The target is TNF receptor-associated factor 1.

Target sequence: MYESFNDPDKFFYSPPFCTSRHGYKMRARIYLNGDGMGKGTHFSLFFVILRGEHDALLRWPFRQKVTFMLLDQDNVEHVIDAFRPDPSSSSFQRPRRETNIASGCPTLCPLSELNNHAYVRDDTMFLKIIVDTTDL

Starting minibinder sequence: MAEVYTVLLDGRIYQLLQEWPDGDDPTRWSAYEYDRDDPEGEPRPVPPDEEKLATLILAIRLLR

Computed backbone of the complex, before any changes:
Amino acid sequence: MYESFNDPDKFFYSPPFCTSRHGYKMRARIYLNGDGMGKGTHFSLFFVILRGEHDALLRWPFRQKVTFMLLDQDNVEHVIDAFRPDPSSSSFQRPRRETNIASGCPTLCPLSELNNHAYVRDDTMFLKIIVDTTDL
Amino acid sequence: MAEVYTVLLDGRIYQLLQEWPDGDDPTRWSAYEYDRDDPEGEPRPVPPDEEKLATLILAIRLLR
Repeated sequence: MYESFNDPDKFFYSPPFCTSRHGYKMRARIYLNGDGMGKGTHFSLFFVILRGEHDALLRWPFRQKVTFMLLDQDNVEHVIDAFRPDPSSSSFQRPRRETNIASGCPTLCPLSELNNHAYVRDDTMFLKIIVDTTDL
Repeated sequence: MAEVYTVLLDGRIYQLLQEWPDGDDPTRWSAYEYDRDDPEGEPRPVPPDEEKLATLILAIRLLR
């Protein structure tokens, strides 16, 4: 994992997931060495809306609050950031192709702060994504 | 709320979520294993009786 923080172009996808049985389909995109404004300086976390089987029954644009967490394995201080989608962004429109453009937090956690708490322990990192479904 | 955990461990990605697609049991967990270095690879379901799944669920429940 630590060598991956030195590769400026490396990213990973999570497997796709749905926000509910018939909800929005999405996946995480993870840059251990950052992307965008955070490239080379921050851990960046994004999500990508995917074309789902139930999109015709859902409200568009996607407007659900999304919270990202980088978990402190000692439960002292998690990294938390949240955002509400911009309804004018193409990232949040009903997908016309298999995937939309990614959106999220390019500056979720400075790389210099990853050792402040147990965000990485024994080559292990925990991320949590929360999608607020109360407006559906 | 939809809550999804992504765990980076030993060059793999594990995704854990409470699954409702087939069931009425909101405490049921699904887990998928994905090769971190193969972004186009298929995720593999982690068998429900595998000890790694139980370990990951326990760790997640201890995180607040």

All structures and changes in binding described here are computed predictions, not measurements.

The first candidate changes A to I at position 2, in the binder's first strand, where alanine touches target T19 and forms a backbone hydrogen bond with V131. The predicted binding call is a gain. Isoleucine keeps both contacts and also rests against V131, so added hydrophobic contact probably helps. This candidate becomes the incumbent, the design on which further mutations are made.

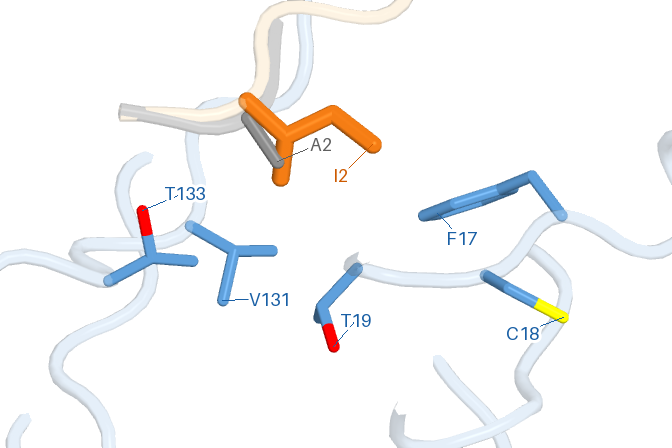
A to I at position 2 near target T19 and V131, with the old side chain gray, the new one orange and target residues blue. Each close-up shows one of several predicted models, with close polar atoms joined by dashes; the text goes by what most predictions agree on, which may be fewer bonds.

The next candidate combines R to E at position 36, A to P at 59 and R to I at 64. The old residues touch target F12, F126 and, marginally, N75, respectively. Together the mutations sharply lower predicted affinity. Binder E36 lies near the like charge of target E3, and binder positions 59 and 63 lose target F126. Charge repulsion and a proline within the helix are both plausible causes.

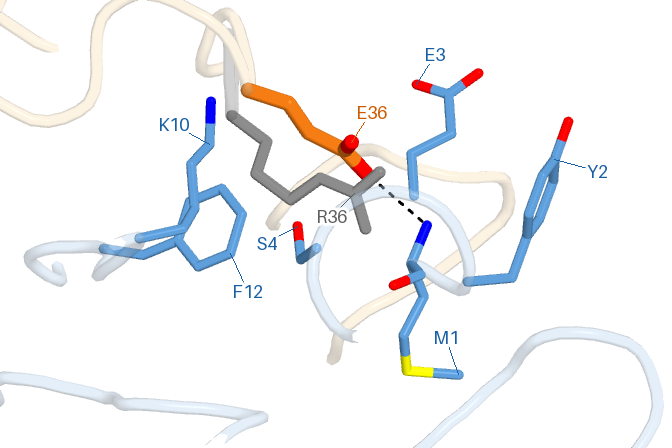
R to E at position 36, with target E3, S4 and F12.

L to V at position 8 comes with Q to V at 15. Binder L8 meets target M125 through backbone and side chain, while Q15 hydrogen-bonds to target S14 and P15 and touches F17. The predicted verdict is a severely impaired binder. It cannot be placed reliably on the target, so contacts do not reveal which mutation is responsible.

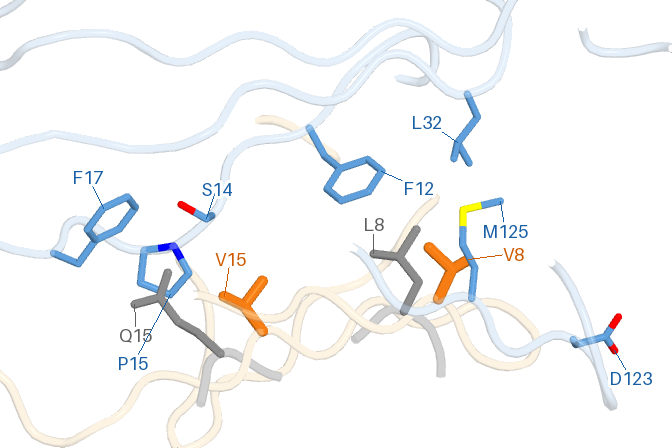
L to V at position 8 and Q to V at 15, with target S14, P15 and M125.

L to Q at position 63 alters a loop residue lying against target L71, Q73 and F126. The computed call is a loss. Glutamine retains L71 and Q73 and adds a backbone hydrogen bond to target H78, but leaves F126. A polar amide probably suits that aromatic ring less well than leucine does.

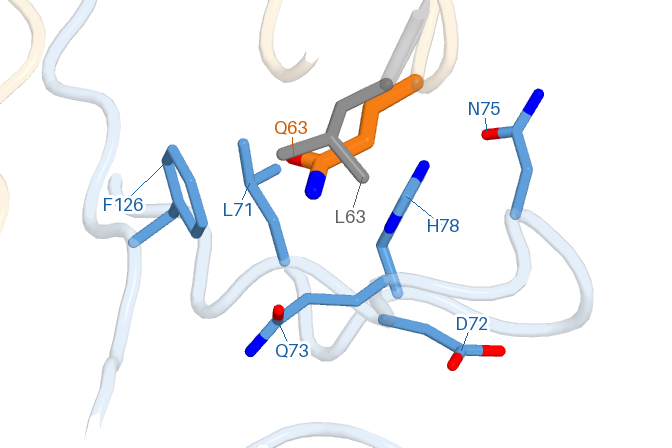
L to Q at position 63, with target L71, H78 and F126.

Another candidate pairs T to F at position 6 with L to F at 63. Binder T6 makes only a backbone hydrogen bond with target L127, and L63 touches target L71, Q73 and F126. The pair raises predicted affinity and is carried forward. Binder F6 keeps the bond and reaches target S14, F17, A28, L127 and I129, while F63 adds target D72 and H78. Both rings plausibly bury more surface, though their contributions cannot be separated.

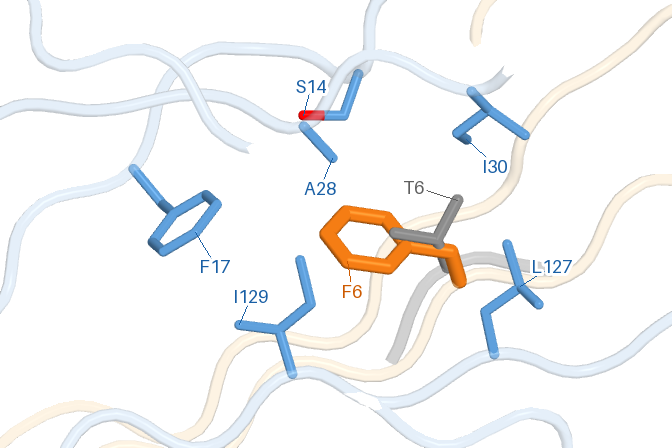
T to F at position 6, with target A28, L127 and I129.

Next come E to S at position 3, Y to T at 5 and I to T at 60. Binder E3 forms a salt bridge with target K128 and touches I130, Y5 hydrogen-bonds to that lysine and touches target L71, and I60 meets target F126. The modelled verdict is an impaired binder. The salt bridge and hydrogen bond disappear, and both threonines only graze the target, suggesting that the shorter side chains lack the necessary reach.

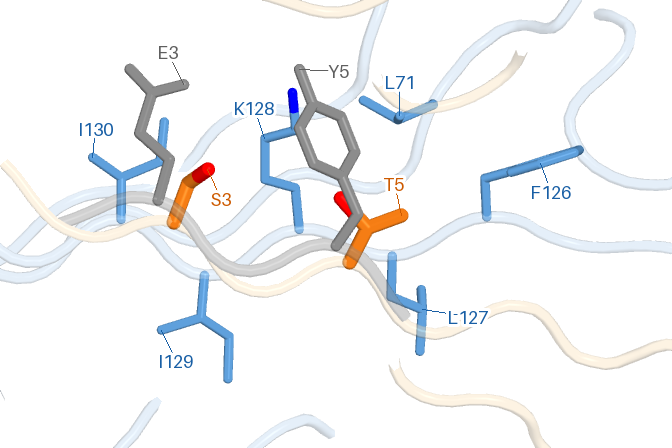
E to S at position 3 and Y to T at 5, with target L71 and K128.

V to E at position 4 is tested with Q to L at 15. Binder V4 rests on target F17 and pairs with the backbone of I129, while Q15 now touches target P15. The predicted call is a large loss, and no dependable bound arrangement emerges. A charge beside the target's F17 ring could be costly, but there are no contacts to confirm this.

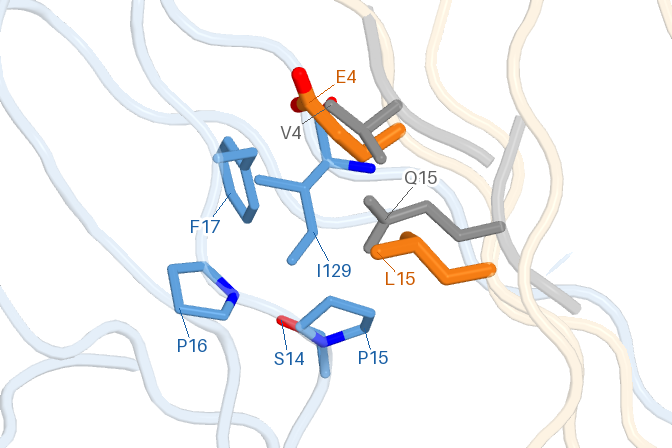
V to E at position 4 and Q to L at 15, with target P15, F17 and I129.

D to N at position 38 neutralizes a loop residue with no lasting target contact. It leaves predicted affinity about the same, and the incumbent stays. Asparagine also makes no stable contact, which probably explains the indifference, although binder L8 and P39 pick up target F12.

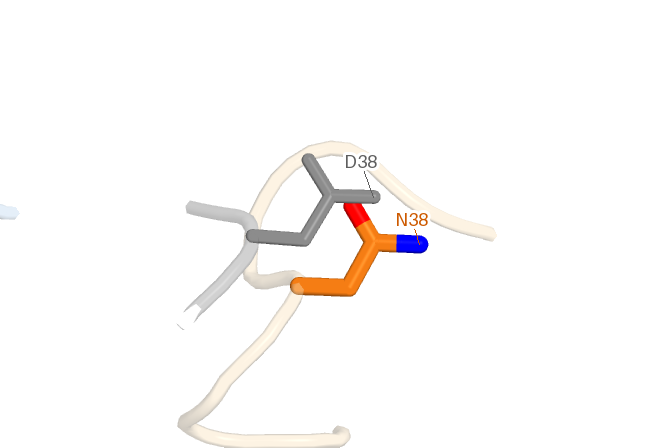
D to N at position 38, with no target residue close enough to draw.

The following candidate carries L to Y at position 9, Q to I at 15 and E to T at 40. The old residues touch target T124, P15 and F11, respectively. The predicted verdict is an improved binder, which becomes the incumbent. Binder Y9 adds a backbone hydrogen bond to target Y2, I15 lies against target S14 and P15, and T40 just brushes target K10. The new contacts may help, but none is isolated. Position 15 evidently accepts a hydrophobic residue, which casts suspicion on the earlier mutations at 4 and 8.

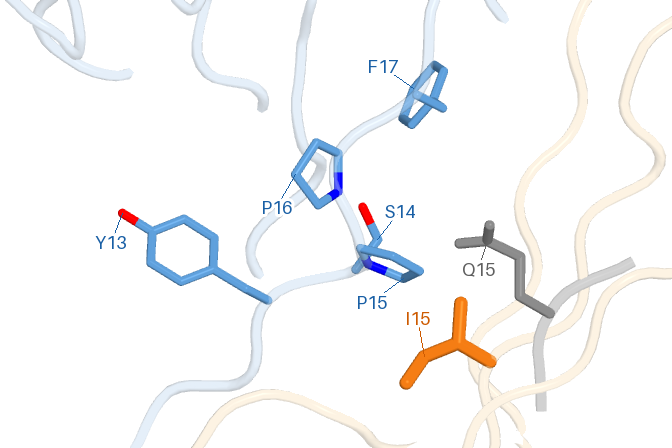
Q to I at position 15, with target S14 and P15.

Y to R at position 9 joins R to F at 12 and R to Y at 64. Binder Y9 contacts target Y2 and T124, R12 grazes target Y2, and R64 makes backbone hydrogen bonds to target N75 and H78. The computed call is a loss. Binder R9 keeps only target T124, and neither new aromatic residue finds a stable partner. The lost hydrogen bonds may account for the decline.

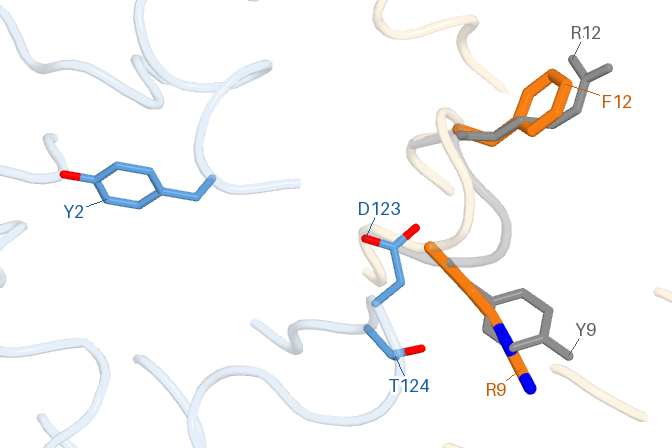
Y to R at position 9 and R to F at 12, with target Y2 and T124.

Now consider L to I at position 17, Y to I at 34 and A to R at 59. Binder L17 touches target P15, Y34 touches target F12 and hydrogen-bonds to the Y13 backbone, and A59 meets target F126. The set raises expected affinity and passes into the incumbent. Binder I17 keeps target P15, I34 keeps only target F12, and R59 retains target F126 while hydrogen-bonding to Q73. Arginine's long stem and polar tip may suit this mixed surface, though the credit belongs to the set.

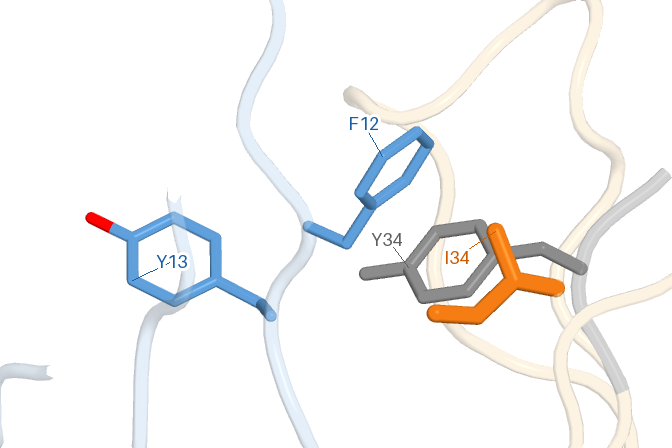
Y to I at position 34, with target F12 and Y13.

F to D at position 6 accompanies R to M at 12. Binder F6 nestles among target F12, Y13, S14, A28, I30, L127 and I129, whereas R12 has no regular partner. The predicted verdict is an impaired binder. Aspartate keeps the backbone bond but touches only target I30 and L127, and methionine stays unengaged. Exchanging a ring for a charge in a largely nonpolar site is the likely cost.

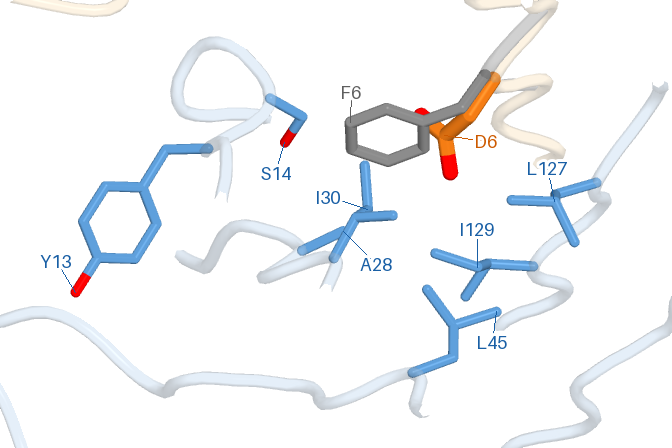
F to D at position 6, with target A28, I30 and L127.

Another candidate restores starting residues: F to T at position 6, Y to L at 9 and F to L at 63. Binder F6 fills the site just described, Y9 touches target T124, and F63 spans target L71, D72, Q73, H78 and F126. The modelled call is a loss. Binder T6 touches only target F12 and L127, L9 keeps target T124, and L63 gives up target D72 and H78. The rings' broader coverage again appears useful.

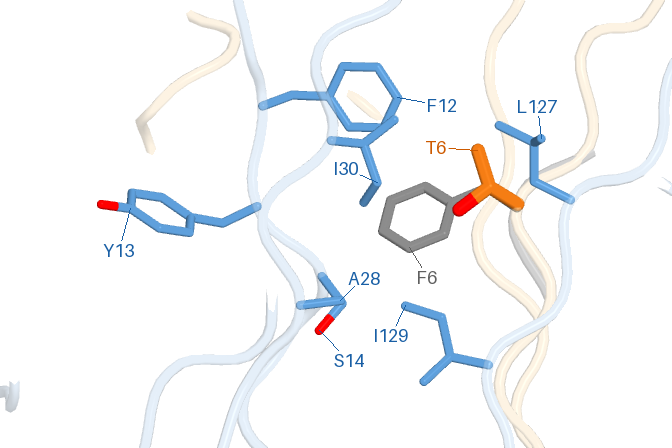
F to T at position 6, with target F12, A28 and L127.

Y to T at position 5 is combined with P to Y at 21 and R to Q at 59. Binder Y5 engages target L71 and K128, P21 touches target S20, and R59 engages target Q73 and F126. These mutations greatly lower predicted affinity. Binder T5 and Q59 touch only target F126, and Y21 has no stable contact. Both candidates with binder T5 lose ground, suggesting that the tyrosine matters, although it is never changed alone.

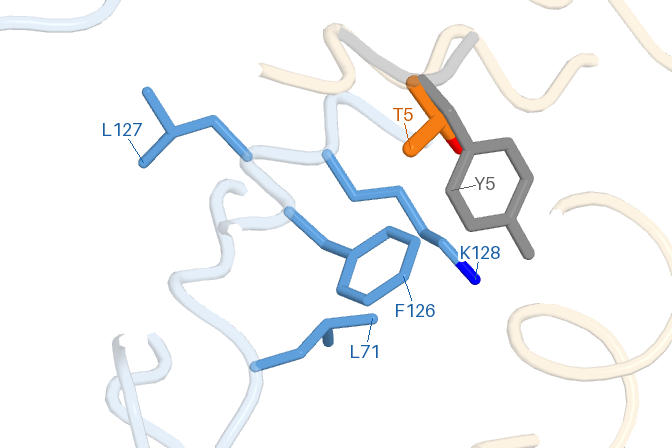
Y to T at position 5, with target L71, F126 and K128.

Next are V to M at position 7, P to Y at 39 and P to D at 43. Binder V7 touches target F126, P39 meets target K10 and F12, and P43 meets target S14 and P15. The computed verdict is a severely impaired binder. Methionine adds target T124, but tyrosine only skims target Y13 and aspartate loses contact. The prolines may both supply packing and hold their loop in shape.

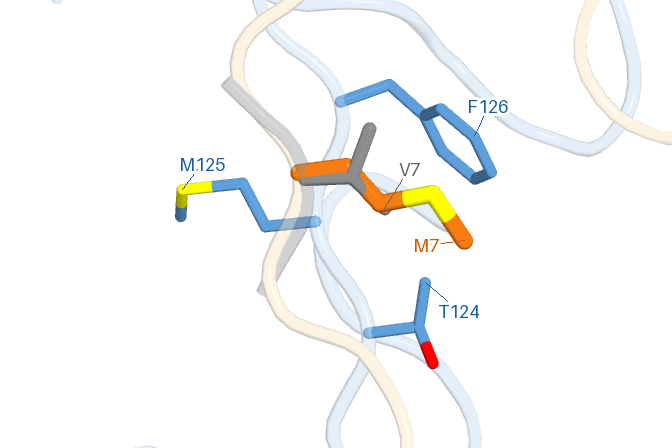
V to M at position 7, with target T124 and F126.

V to W at position 4 comes with V to I at 7 and R to Q at 64. Binder V4 contacts target F17 and I129, V7 meets target F126, and R64 meets target N75. The predicted call is a loss. Binder I7 and Q64 retain those partners, and tryptophan adds target M26, R27, A28 and F47, yet binder F6 loses target Y13, S14 and A28. The neighboring rings may compete for space, so one residue's extra contacts need not benefit the whole.

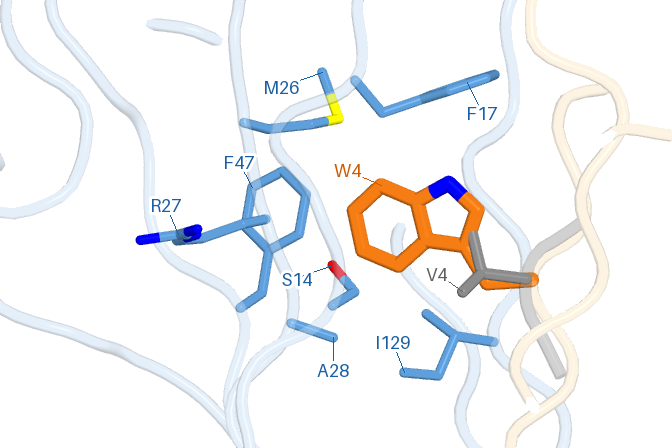
V to W at position 4, with target F17, A28 and F47.

A further candidate makes M to A at position 1, R to I at 12 and D to E at 22. Binder M1 touches target I130 and forms a backbone hydrogen bond to T133, R12 is unengaged, and D22 forms a salt bridge with target R21. The mutations leave predicted affinity essentially unchanged, and the incumbent stays. The I130 contact goes, but the hydrogen bond and salt bridge survive, which probably suffices.

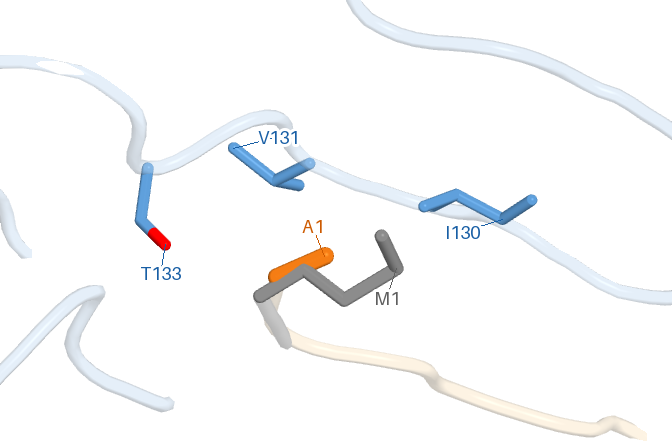
M to A at position 1, with target I130 and T133.

The best design is therefore the incumbent formed by the mutations at positions 17, 34 and 59. It differs from the start by carrying I2, F6, Y9, I15, I17, I34, T40, R59 and F63, and is predicted to bind far better, through a confidently modelled interface.

Final sequence: MIEVYFVLYDGRIYILIQEWPDGDDPTRWSAYEIDRDDPTGEPRPVPPDEEKLATLILRIRLFR

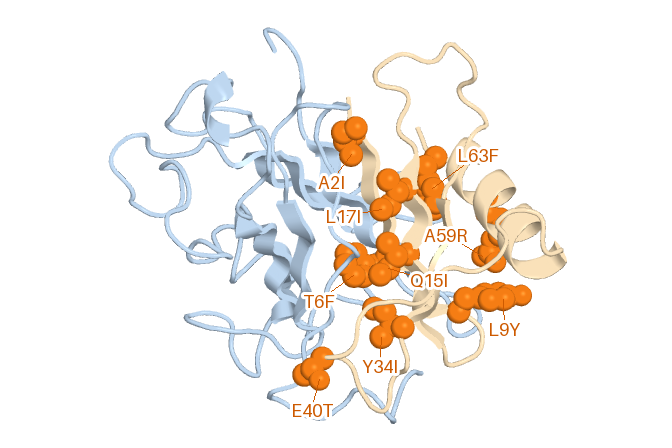
The final complex, with the target pale blue, the binder pale orange and side chains that differ from the start as orange spheres.

The predictions favor a binder whose first strand pairs, through positions 2, 4, 6 and 8, with the backbone of target V131, I129, L127 and M125. These positions suit hydrophobic side chains of fitting size: isoleucine at 2, compact valine at 4, phenylalanine at 6 and leucine at 8. On the strand's other face, an acid at 3 and tyrosine at 5 hold target K128. The surface around target Q73 and F126 appears to suit arginine at binder position 59, isoleucine at 60 and an aromatic ring at 63. Nonpolar binder residues at 15, 17 and 34, with prolines at 39 and 43, cover target F12 and P15, while binder positions 1, 12, 22 and 38 tolerate some change.

The predictions disfavor a polar amide at binder position 63. On the less certain evidence of combined mutations, they also advise against acids at 4, 6 or 36, excess bulk at 4, shorter side chains at 3, 5 or 8, proline at 59 in the helix, and removal of the loop prolines that touch the target.